# Fitting a nanobody to a helix of a BamD-like protein

How does a binder grip a surface where small alanines sit among polar and positively charged side chains? It has to cover the nonpolar patches without leaving polar groups cut off from both water and a partner. That is the problem posed by a helix and its neighbouring loop in the target, a bacterial outer membrane lipoprotein BamD-like domain-containing protein.

Target sequence: MRRTIDSTGGLAAAMLLFVTLSAAGCTGDKPKELLETAEFEERQMNLPHAKQLYEELVRQYPTSPEANTARARLAKLNRD

Starting nanobody: EVQLVESGGGLVQAGGSLRLSCVASGIGSNTEQMAWYRQPPGNERDWVATIVGSVLFYADSVKGRFTVSRDNAKNTLYLQMNSLEPEDTATYYCWDIPNKIWGQGTLVTVSS

Predicted structure:
Amino acid sequence: MRRTIDSTGGLAAAMLLFVTLSAAGCTGDKPKELLETAEFEERQMNLPHAKQLYEELVRQYPTSPEANTARARLAKLNRD
Amino acid sequence: EVQLVESGGGLVQAGGSLRLSCVASGIGSNTEQMAWYRQPPGNERDWVATIVGSVLFYADSVKGRFTVSRDNAKNTLYLQMNSLEPEDTATYYCWDIPNKIWGQGTLVTVSS
Repeated sequence: MRRTIDSTGGLAAAMLLFVTLSAAGCTGDKPKELLETAEFEERQMNLPHAKQLYEELVRQYPTSPEANTARARLAKLNRD
Repeated sequence: EVQLVESGGGLVQAGGSLRLSCVASGIGSNTEQMAWYRQPPGNERDWVATIVGSVLFYADSVKGRFTVSRDNAKNTLYLQMNSLEPEDTATYYCWDIPNKIWGQGTLVTVSS
């Protein structure tokens, strides 16, 4: 009796983990800290992650002045 | 130094329209990356719209009623406000994104 499961691992585990940022002091000025982290990632040419952080800033803090900087960065990055 | 001056505010009845202007001046000023905000009486300043080059962003509360445009020859940003409601009553400010400068604001009052 042969019952084998072919483990052709189709890992569709694109689990978007809601990973909290590990940046220190994040409770006091979250829009500024998120912007600084996104700008750092952009300078390192980690553009997918930089875009994600800018989008997070716009989503969570849409009224903050920092969100406008994020919108401007996203407009440029989406064009390039 | 960059300065921003808003104008065009006033009293308007509900359902009416108003066009606000924001004139940018000073060496190096332009209207490429700008935003509109509003501050209702007794409340915090709230985001309305952002323009970056040809890309526009609007708050959900104003989509379809408000339109941002610019006239580069006049170094002026516009906010066309249609179908105004009493909840649109606020002081409206423009914001220069790279220079981080607010204008002085222009008061819009929408009466029922």

Numbering runs sequentially along each chain, not by an antibody scheme. All structures and outcomes here are computed, and none has been tested experimentally.

At the start, the binder's framework residues Tyr37, Asp46 and Trp47 hydrogen-bond to target Thr63 in the loop, while its binding loops CDR2 and CDR3 meet the helix. Each candidate is made from the best design so far and compared with it.

## CDR2 and the surroundings of target Asn68

Q: What happens with Phe57→Leu and Ile97→Val, when binder Phe57 rests against target Arg71 and Ile97 against target Asn68?

A: Predicted affinity decreases, and the mutations are dropped. The candidate has no reliable modelled placement, so its contacts are unknown. Both side chains shrink, which may loosen the packing, but neither can be blamed alone.

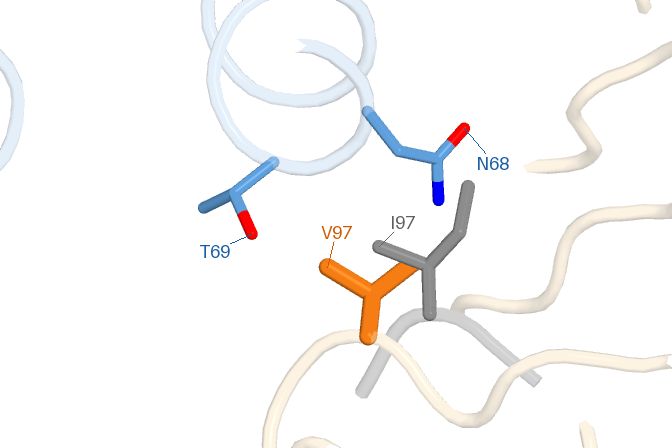
Ile97→Val near target Asn68 and Thr69, with the old side chain gray, the new one orange and target residues blue. Only one of the repeated predictions is pictured each time, with dashes for its possible hydrogen bonds; only those that persist from model to model count as bonds in the text.

Q: Binder Ser54, in CDR2, has no lasting contact with the target. What does Ser54→Asp do?

A: Predicted binding stays about the same, so serine remains. Asp54 finds no steady partner either, which probably explains the indifference. Elsewhere, binder Ile97 picks up a contact with target Thr69, to no evident benefit.

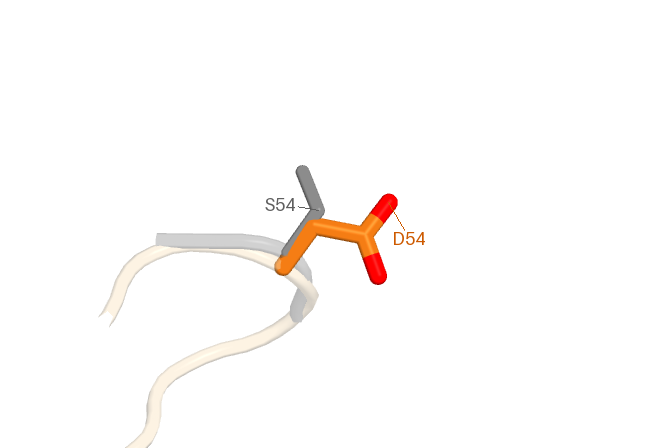
Ser54→Asp, with no target residue close enough to be drawn.

Q: Binder Ala35, in CDR1, only grazes target Asn68. How does Ala35→Val fare?

A: It gives a poorer predicted binder and is set aside. The docking is uncertain, but a branched side chain may need more room than this spot offers.

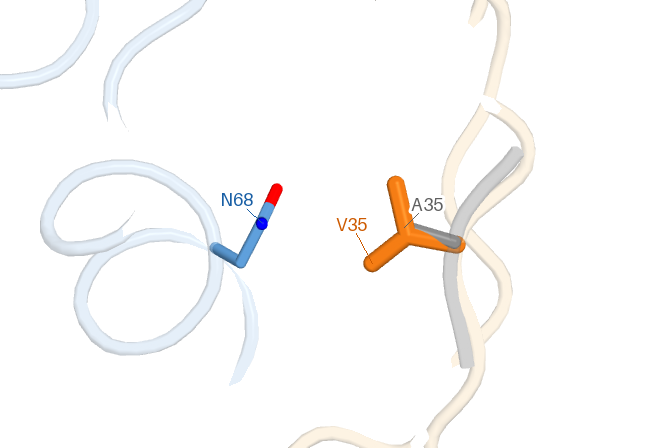
Ala35→Val beside target Asn68.

Q: What about Trp95→Asn in CDR3, where the tryptophan lightly brushes target Pro65 and Asn68?

A: This is a predicted loss, and tryptophan stays. No dependable complex emerges. Despite its light contact, the large ring may fill space or support neighbouring binder residues in a way that asparagine cannot.

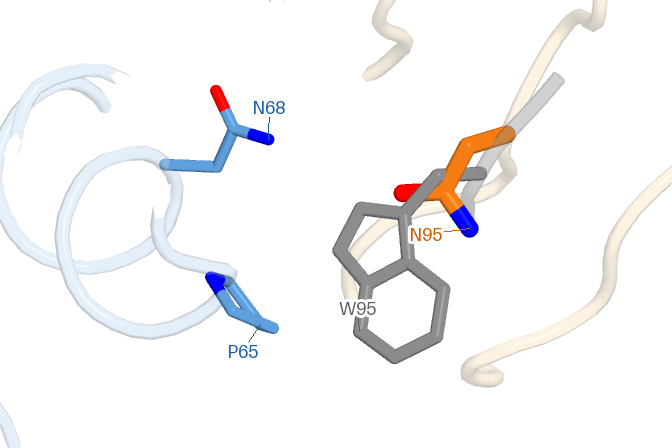
Trp95→Asn with target Pro65 and Asn68.

## Binder position 50 and CDR1

Q: Binder Thr50 hydrogen-bonds to target Asn68 and, like Phe57, lies against target Arg71, while Trp95 skims target Pro65 and Asn68. What comes of Thr50→Ile, Phe57→Tyr and Trp95→Phe?

A: The combination is expected to hurt and is not kept. Its contacts cannot be assigned with confidence. Isoleucine lacks threonine's hydrogen-bonding hydroxyl, a plausible cost, though either aromatic swap could also contribute.

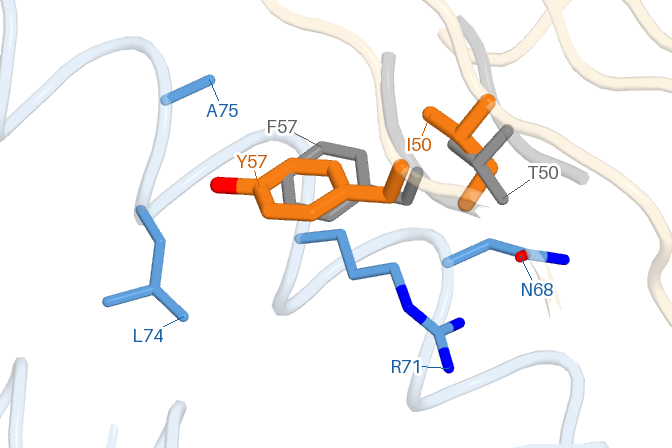
Thr50→Ile and Phe57→Tyr with target Asn68, Arg71, Leu74 and Ala75.

Q: What if Ala35→Val is paired with Thr50→Val, replacing both a faint contact and a hydrogen bond with target Asn68?

A: Predicted affinity falls, and the starting design stands. The binder's position is unresolved. Valine has threonine's shape without its hydroxyl, but Ala35→Val is already unfavourable alone, so this pair does not reveal the hydroxyl's worth.

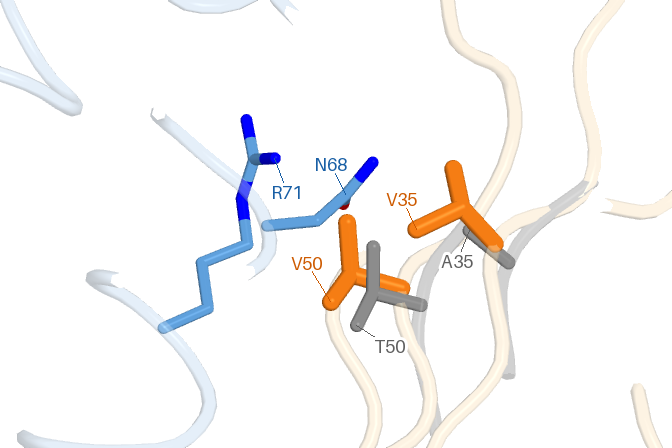
Thr50→Val and Ala35→Val, overlaid on the earlier design's pose, near target Asn68 and Arg71.

Q: How does Ala35→Asp do, placing an acid where alanine just reaches target Asn68?

A: The result is a predicted loss, so alanine is retained. There is no trustworthy structure to inspect. Aspartate can accept hydrogen bonds from asparagine, but its extra bulk and the cost of burying a charge may outweigh that.

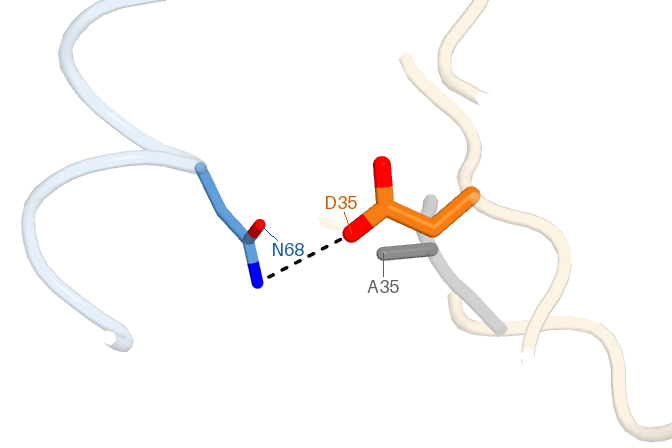
Ala35→Asp next to target Asn68.

Q: Binder Glu32, in CDR1, makes no consistent target contact. What is the effect of Glu32→Asp?

A: Predicted affinity is essentially unchanged, and the mutation is not adopted. Asp32 does not engage the target either. Shortening an unengaged side chain while preserving its charge probably alters little.

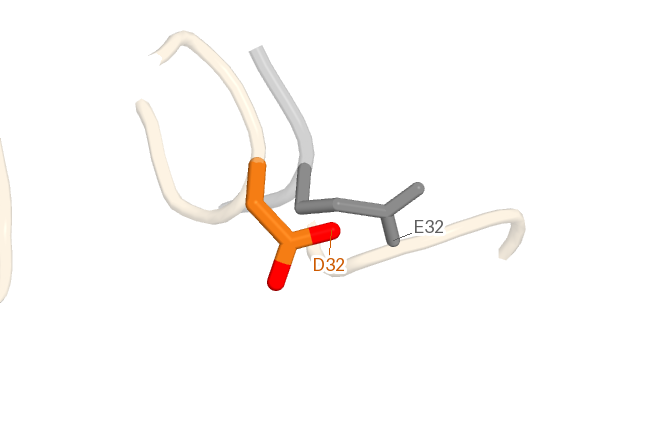
Glu32→Asp, with no target residue near enough to show.

Q: Binder Ala35 sits at the edge of target Asn68, and Thr50 bonds to that residue while touching target Arg71. What do Ala35→Thr and Thr50→Ser bring?

A: They make a poorer predicted binder and are discarded. The complex is too uncertain to read. Serine keeps a hydroxyl, so the cost may lie in the lost methyl group at 50, the added bulk at 35, or both.

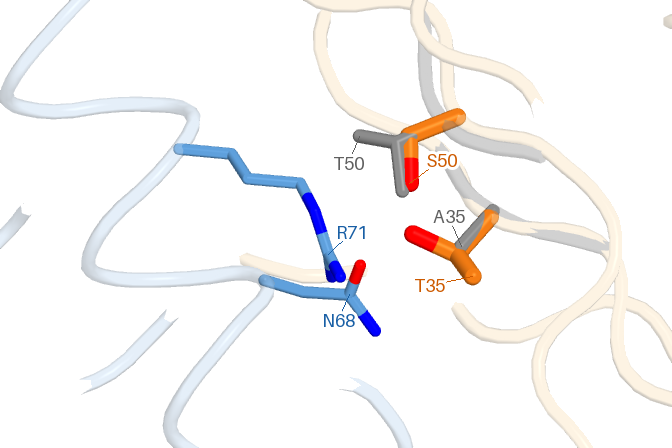
Thr50→Ser and Ala35→Thr, laid onto the earlier design's pose, with target Asn68 and Arg71.

Q: What does Thr50→Asp do by itself, given threonine's hydrogen bond to target Asn68 and its packing against target Arg71?

A: Predicted affinity decreases, and threonine stays. No convincing arrangement appears. An acid near arginine suggests a salt bridge, but that needs suitable geometry, and aspartate gives up both a hydrogen-bond donor and a methyl group that may matter here.

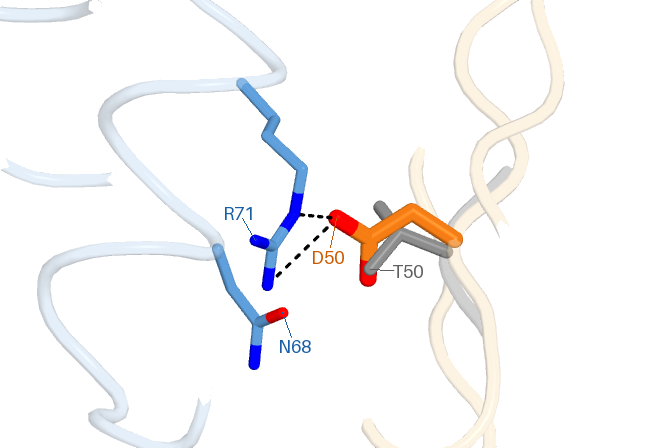
Thr50→Asp near target Asn68 and Arg71.

## CDR2 and CDR3 along the helix

Q: Binder Ser54 has no steady partner, and Ile97 leans on target Asn68. What follows from Ser54→Glu with Ile97→Thr?

A: The pair is a predicted gain and becomes the best design so far. Thr97 fits against target Asn68 and Thr69, while Glu54 makes no stable contact. A small polar residue may suit these polar neighbours better than isoleucine, which also reaches Thr69 in the Ser54→Asp candidate without benefit. Glu54 could add long-range attraction to the helix's positive charges, so the credit cannot be divided.

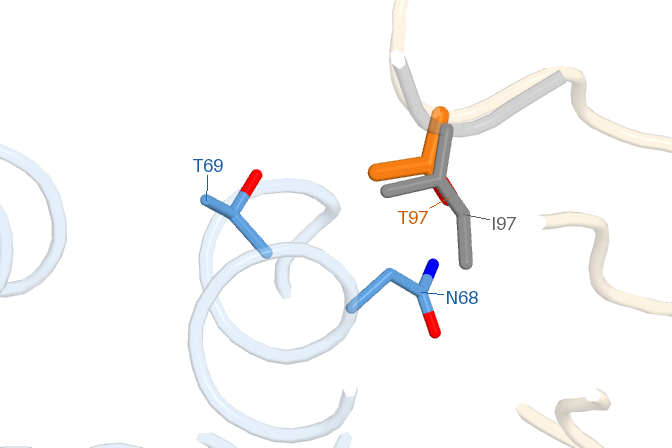
Ile97→Thr with target Asn68 and Thr69.

Q: Binder Val55 touches target Ala75, and Thr97 now meets target Asn68 and Thr69. How do Val55→Ile and Thr97→Ile fare?

A: Together they are expected to hurt, and neither is carried forward. The new contacts are undetermined. The result fits a preference for threonine at 97, although a longer side chain at 55 could also be responsible.

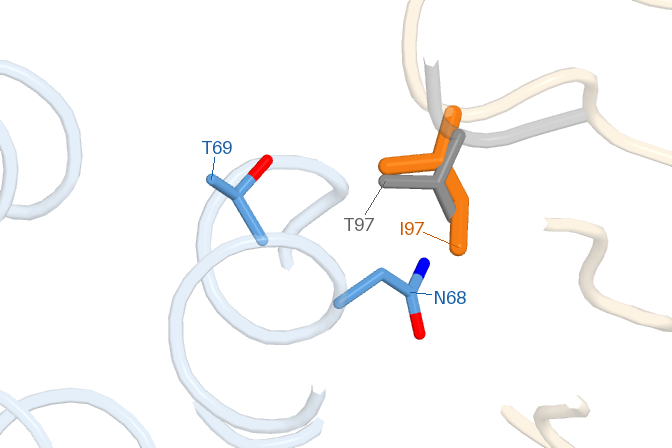
Thr97→Ile beside target Asn68 and Thr69.

Q: Binder Val52 covers target Ala72 and Ala75, Val55 meets Ala75, and Phe57 lies on target Arg71. What happens with Val52→Lys, Val55→Pro and Phe57→Leu?

A: Predicted affinity decreases sharply, and the set is rejected. The binder finds no well-defined position. Lysine brings length and positive charge toward a helix bearing Arg71 and Lys76, proline may distort the binder's loop, and leucine removes a flat ring. Any of these could contribute.

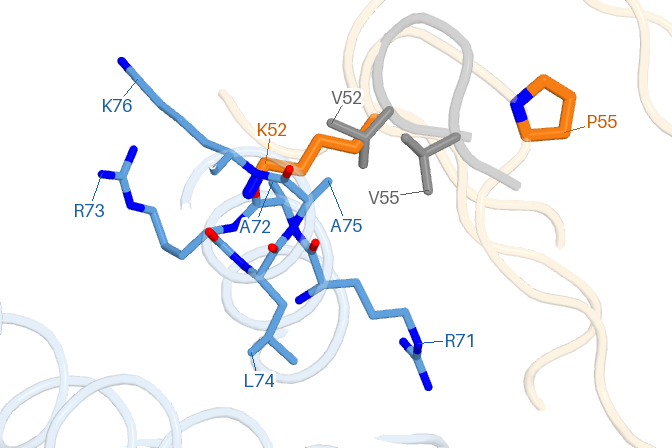
Val52→Lys and Val55→Pro, overlaid on the earlier design's pose, along target residues Arg71 to Lys76.

Q: And what of Val52→Trp with Phe57→Gln, replacing the valine over target Ala72 and Ala75 and the ring against target Arg71?

A: This candidate is a far poorer predicted binder and is also dropped. Its placement is unreliable. Tryptophan may be too bulky to lie against the alanines, and glutamine offers the arginine no aromatic face.

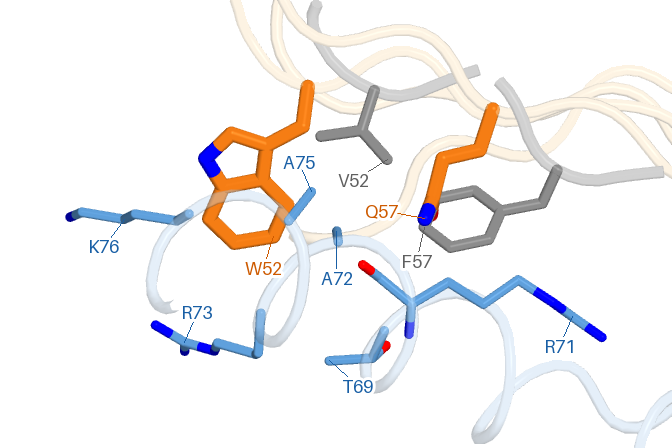
Val52→Trp and Phe57→Gln near target residues including Arg71, Ala72 and Ala75.

## Opposite target Ala72

Q: Binder Gln33 only brushes target Ala72, and Thr31 and Glu54 have no regular target contacts. What do Thr31→Val, Gln33→Glu and Glu54→Asp do?

A: Predicted affinity increases, and all three enter the best design so far. Glu33 forms a salt bridge with target Lys76, while Val31 and Asp54 have no steady partners. Glutamate is about the size of glutamine but complements the lysine's charge, making it the likeliest cause, though it is not tested alone.

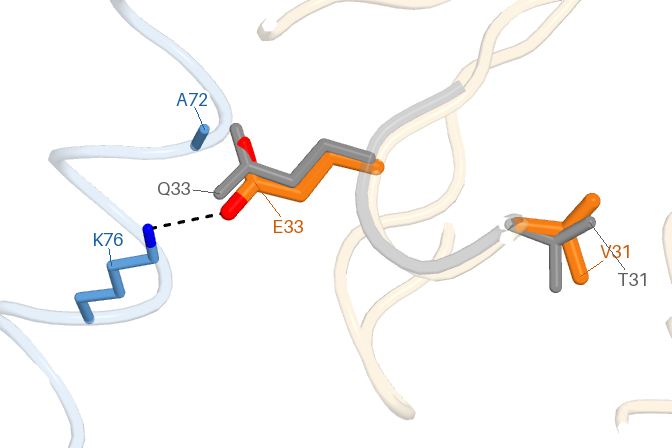
Gln33→Glu and Thr31→Val with target Ala72 and Lys76.

Q: Binder Val52 still rests on target Ala72 and Ala75. What is the effect of Val52→Ala?

A: It is expected to help, and it is carried forward. Ala52 keeps the contact with Ala72 and loses the one with Ala75, while binder Glu33 now also settles against Ala72. The smaller side chain may let its neighbour approach the helix more closely. That would fit the large predicted losses of the candidates containing lysine or tryptophan here.

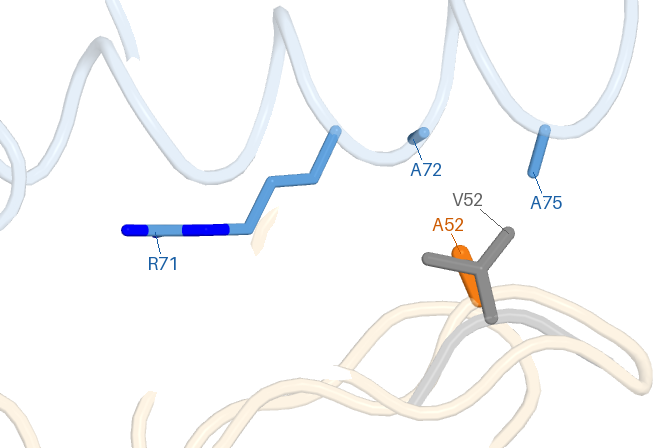
Val52→Ala near target Arg71, Ala72 and Ala75.

## Around target Arg71

Q: Binder Thr50 bonds to target Asn68 and presses against it and Arg71, Val55 touches target Ala75, and Phe57 flanks Arg71. How do Thr50→Pro, Val55→Pro and Phe57→Tyr fare?

A: They bring a large predicted loss and are not kept. No credible docking results. Proline restricts the backbone and lacks an amide hydrogen, so the prolines may reshape CDR2, besides removing the hydroxyl at 50. Tyrosine's part cannot be separated out.

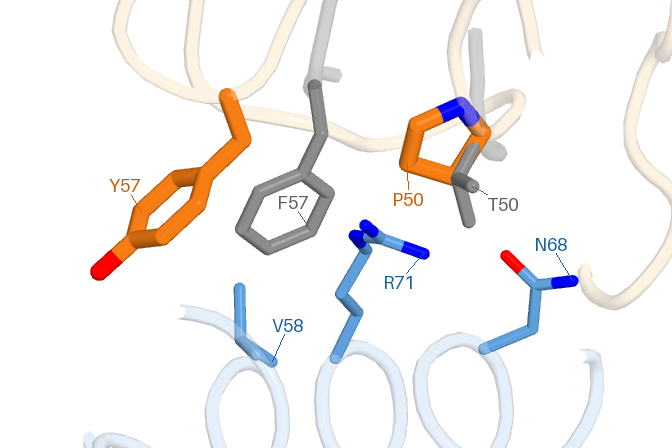
Thr50→Pro and Phe57→Tyr, laid onto the earlier design's pose, with target Val58, Asn68 and Arg71.

Q: Binder Ala35 grazes target Asn68, Phe57 lies against target Arg71, and Trp95 now sits against target Pro65 and Asn68. What comes of Ala35→Asp, Phe57→Ile and Trp95→Glu?

A: Predicted affinity drops steeply, leaving the best design so far unchanged. The contacts cannot be resolved. Asp35 is already unfavourable alone, and removing aromatic surfaces while adding another acid near Asn68 probably compounds the problem.

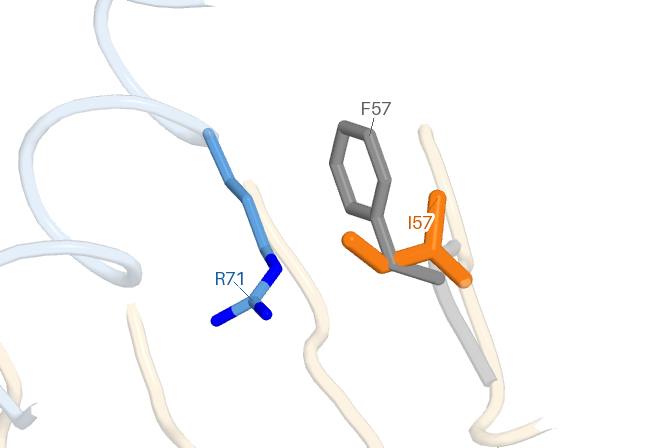
Phe57→Ile, overlaid on the earlier design's pose, beside target Arg71.

## The whole interface

The best design overall is the one completed by Val52→Ala. It differs from the start by Thr31→Val, Gln33→Glu, Val52→Ala, Ser54→Asp and Ile97→Thr. It is a far better predicted binder than the starting nanobody, although its interface is modelled with only moderate confidence.

Final sequence: EVQLVESGGGLVQAGGSLRLSCVASGIGSNVEEMAWYRQPPGNERDWVATIAGDVLFYADSVKGRFTVSRDNAKNTLYLQMNSLEPEDTATYYCWDTPNKIWGQGTLVTVSS

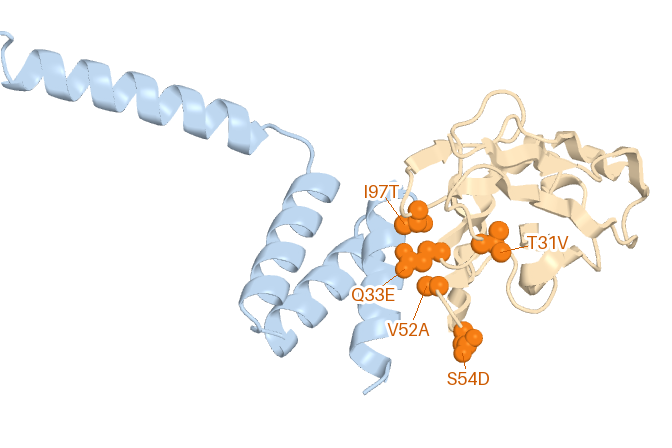
The final complex, with the target pale blue, the binder pale orange and side chains that differ from the start as orange spheres.

The predictions favor a binder that holds the target's loop through its framework and fits closely around target Asn68. Binder Tyr37, Asp46 and the Trp47 backbone hydrogen-bond to target Thr63, and Tyr37 also bonds to the Ser64 backbone and Asn68, though these framework positions are never varied. Around Asn68, the favored binder residues are a small Ala35, a hydrogen-bonding Thr50, a broad aromatic Trp95 and probably a small polar Thr97.

Further along the helix, they favor alanine at binder position 52 against target Ala72, and probably an acid at 33 to pair with target Lys76. Binder Phe57 on target Arg71 and Val55 on target Ala75 look worth keeping, although they are only ever replaced alongside other mutations. Binder positions 32 and 54 tolerate the acids tried.

The predictions argue against enlarging binder position 35, placing aspartate at 35 or 50, and stripping the ring from 95. Less directly, they also argue against prolines in CDR2 and bulky or positively charged side chains at 52.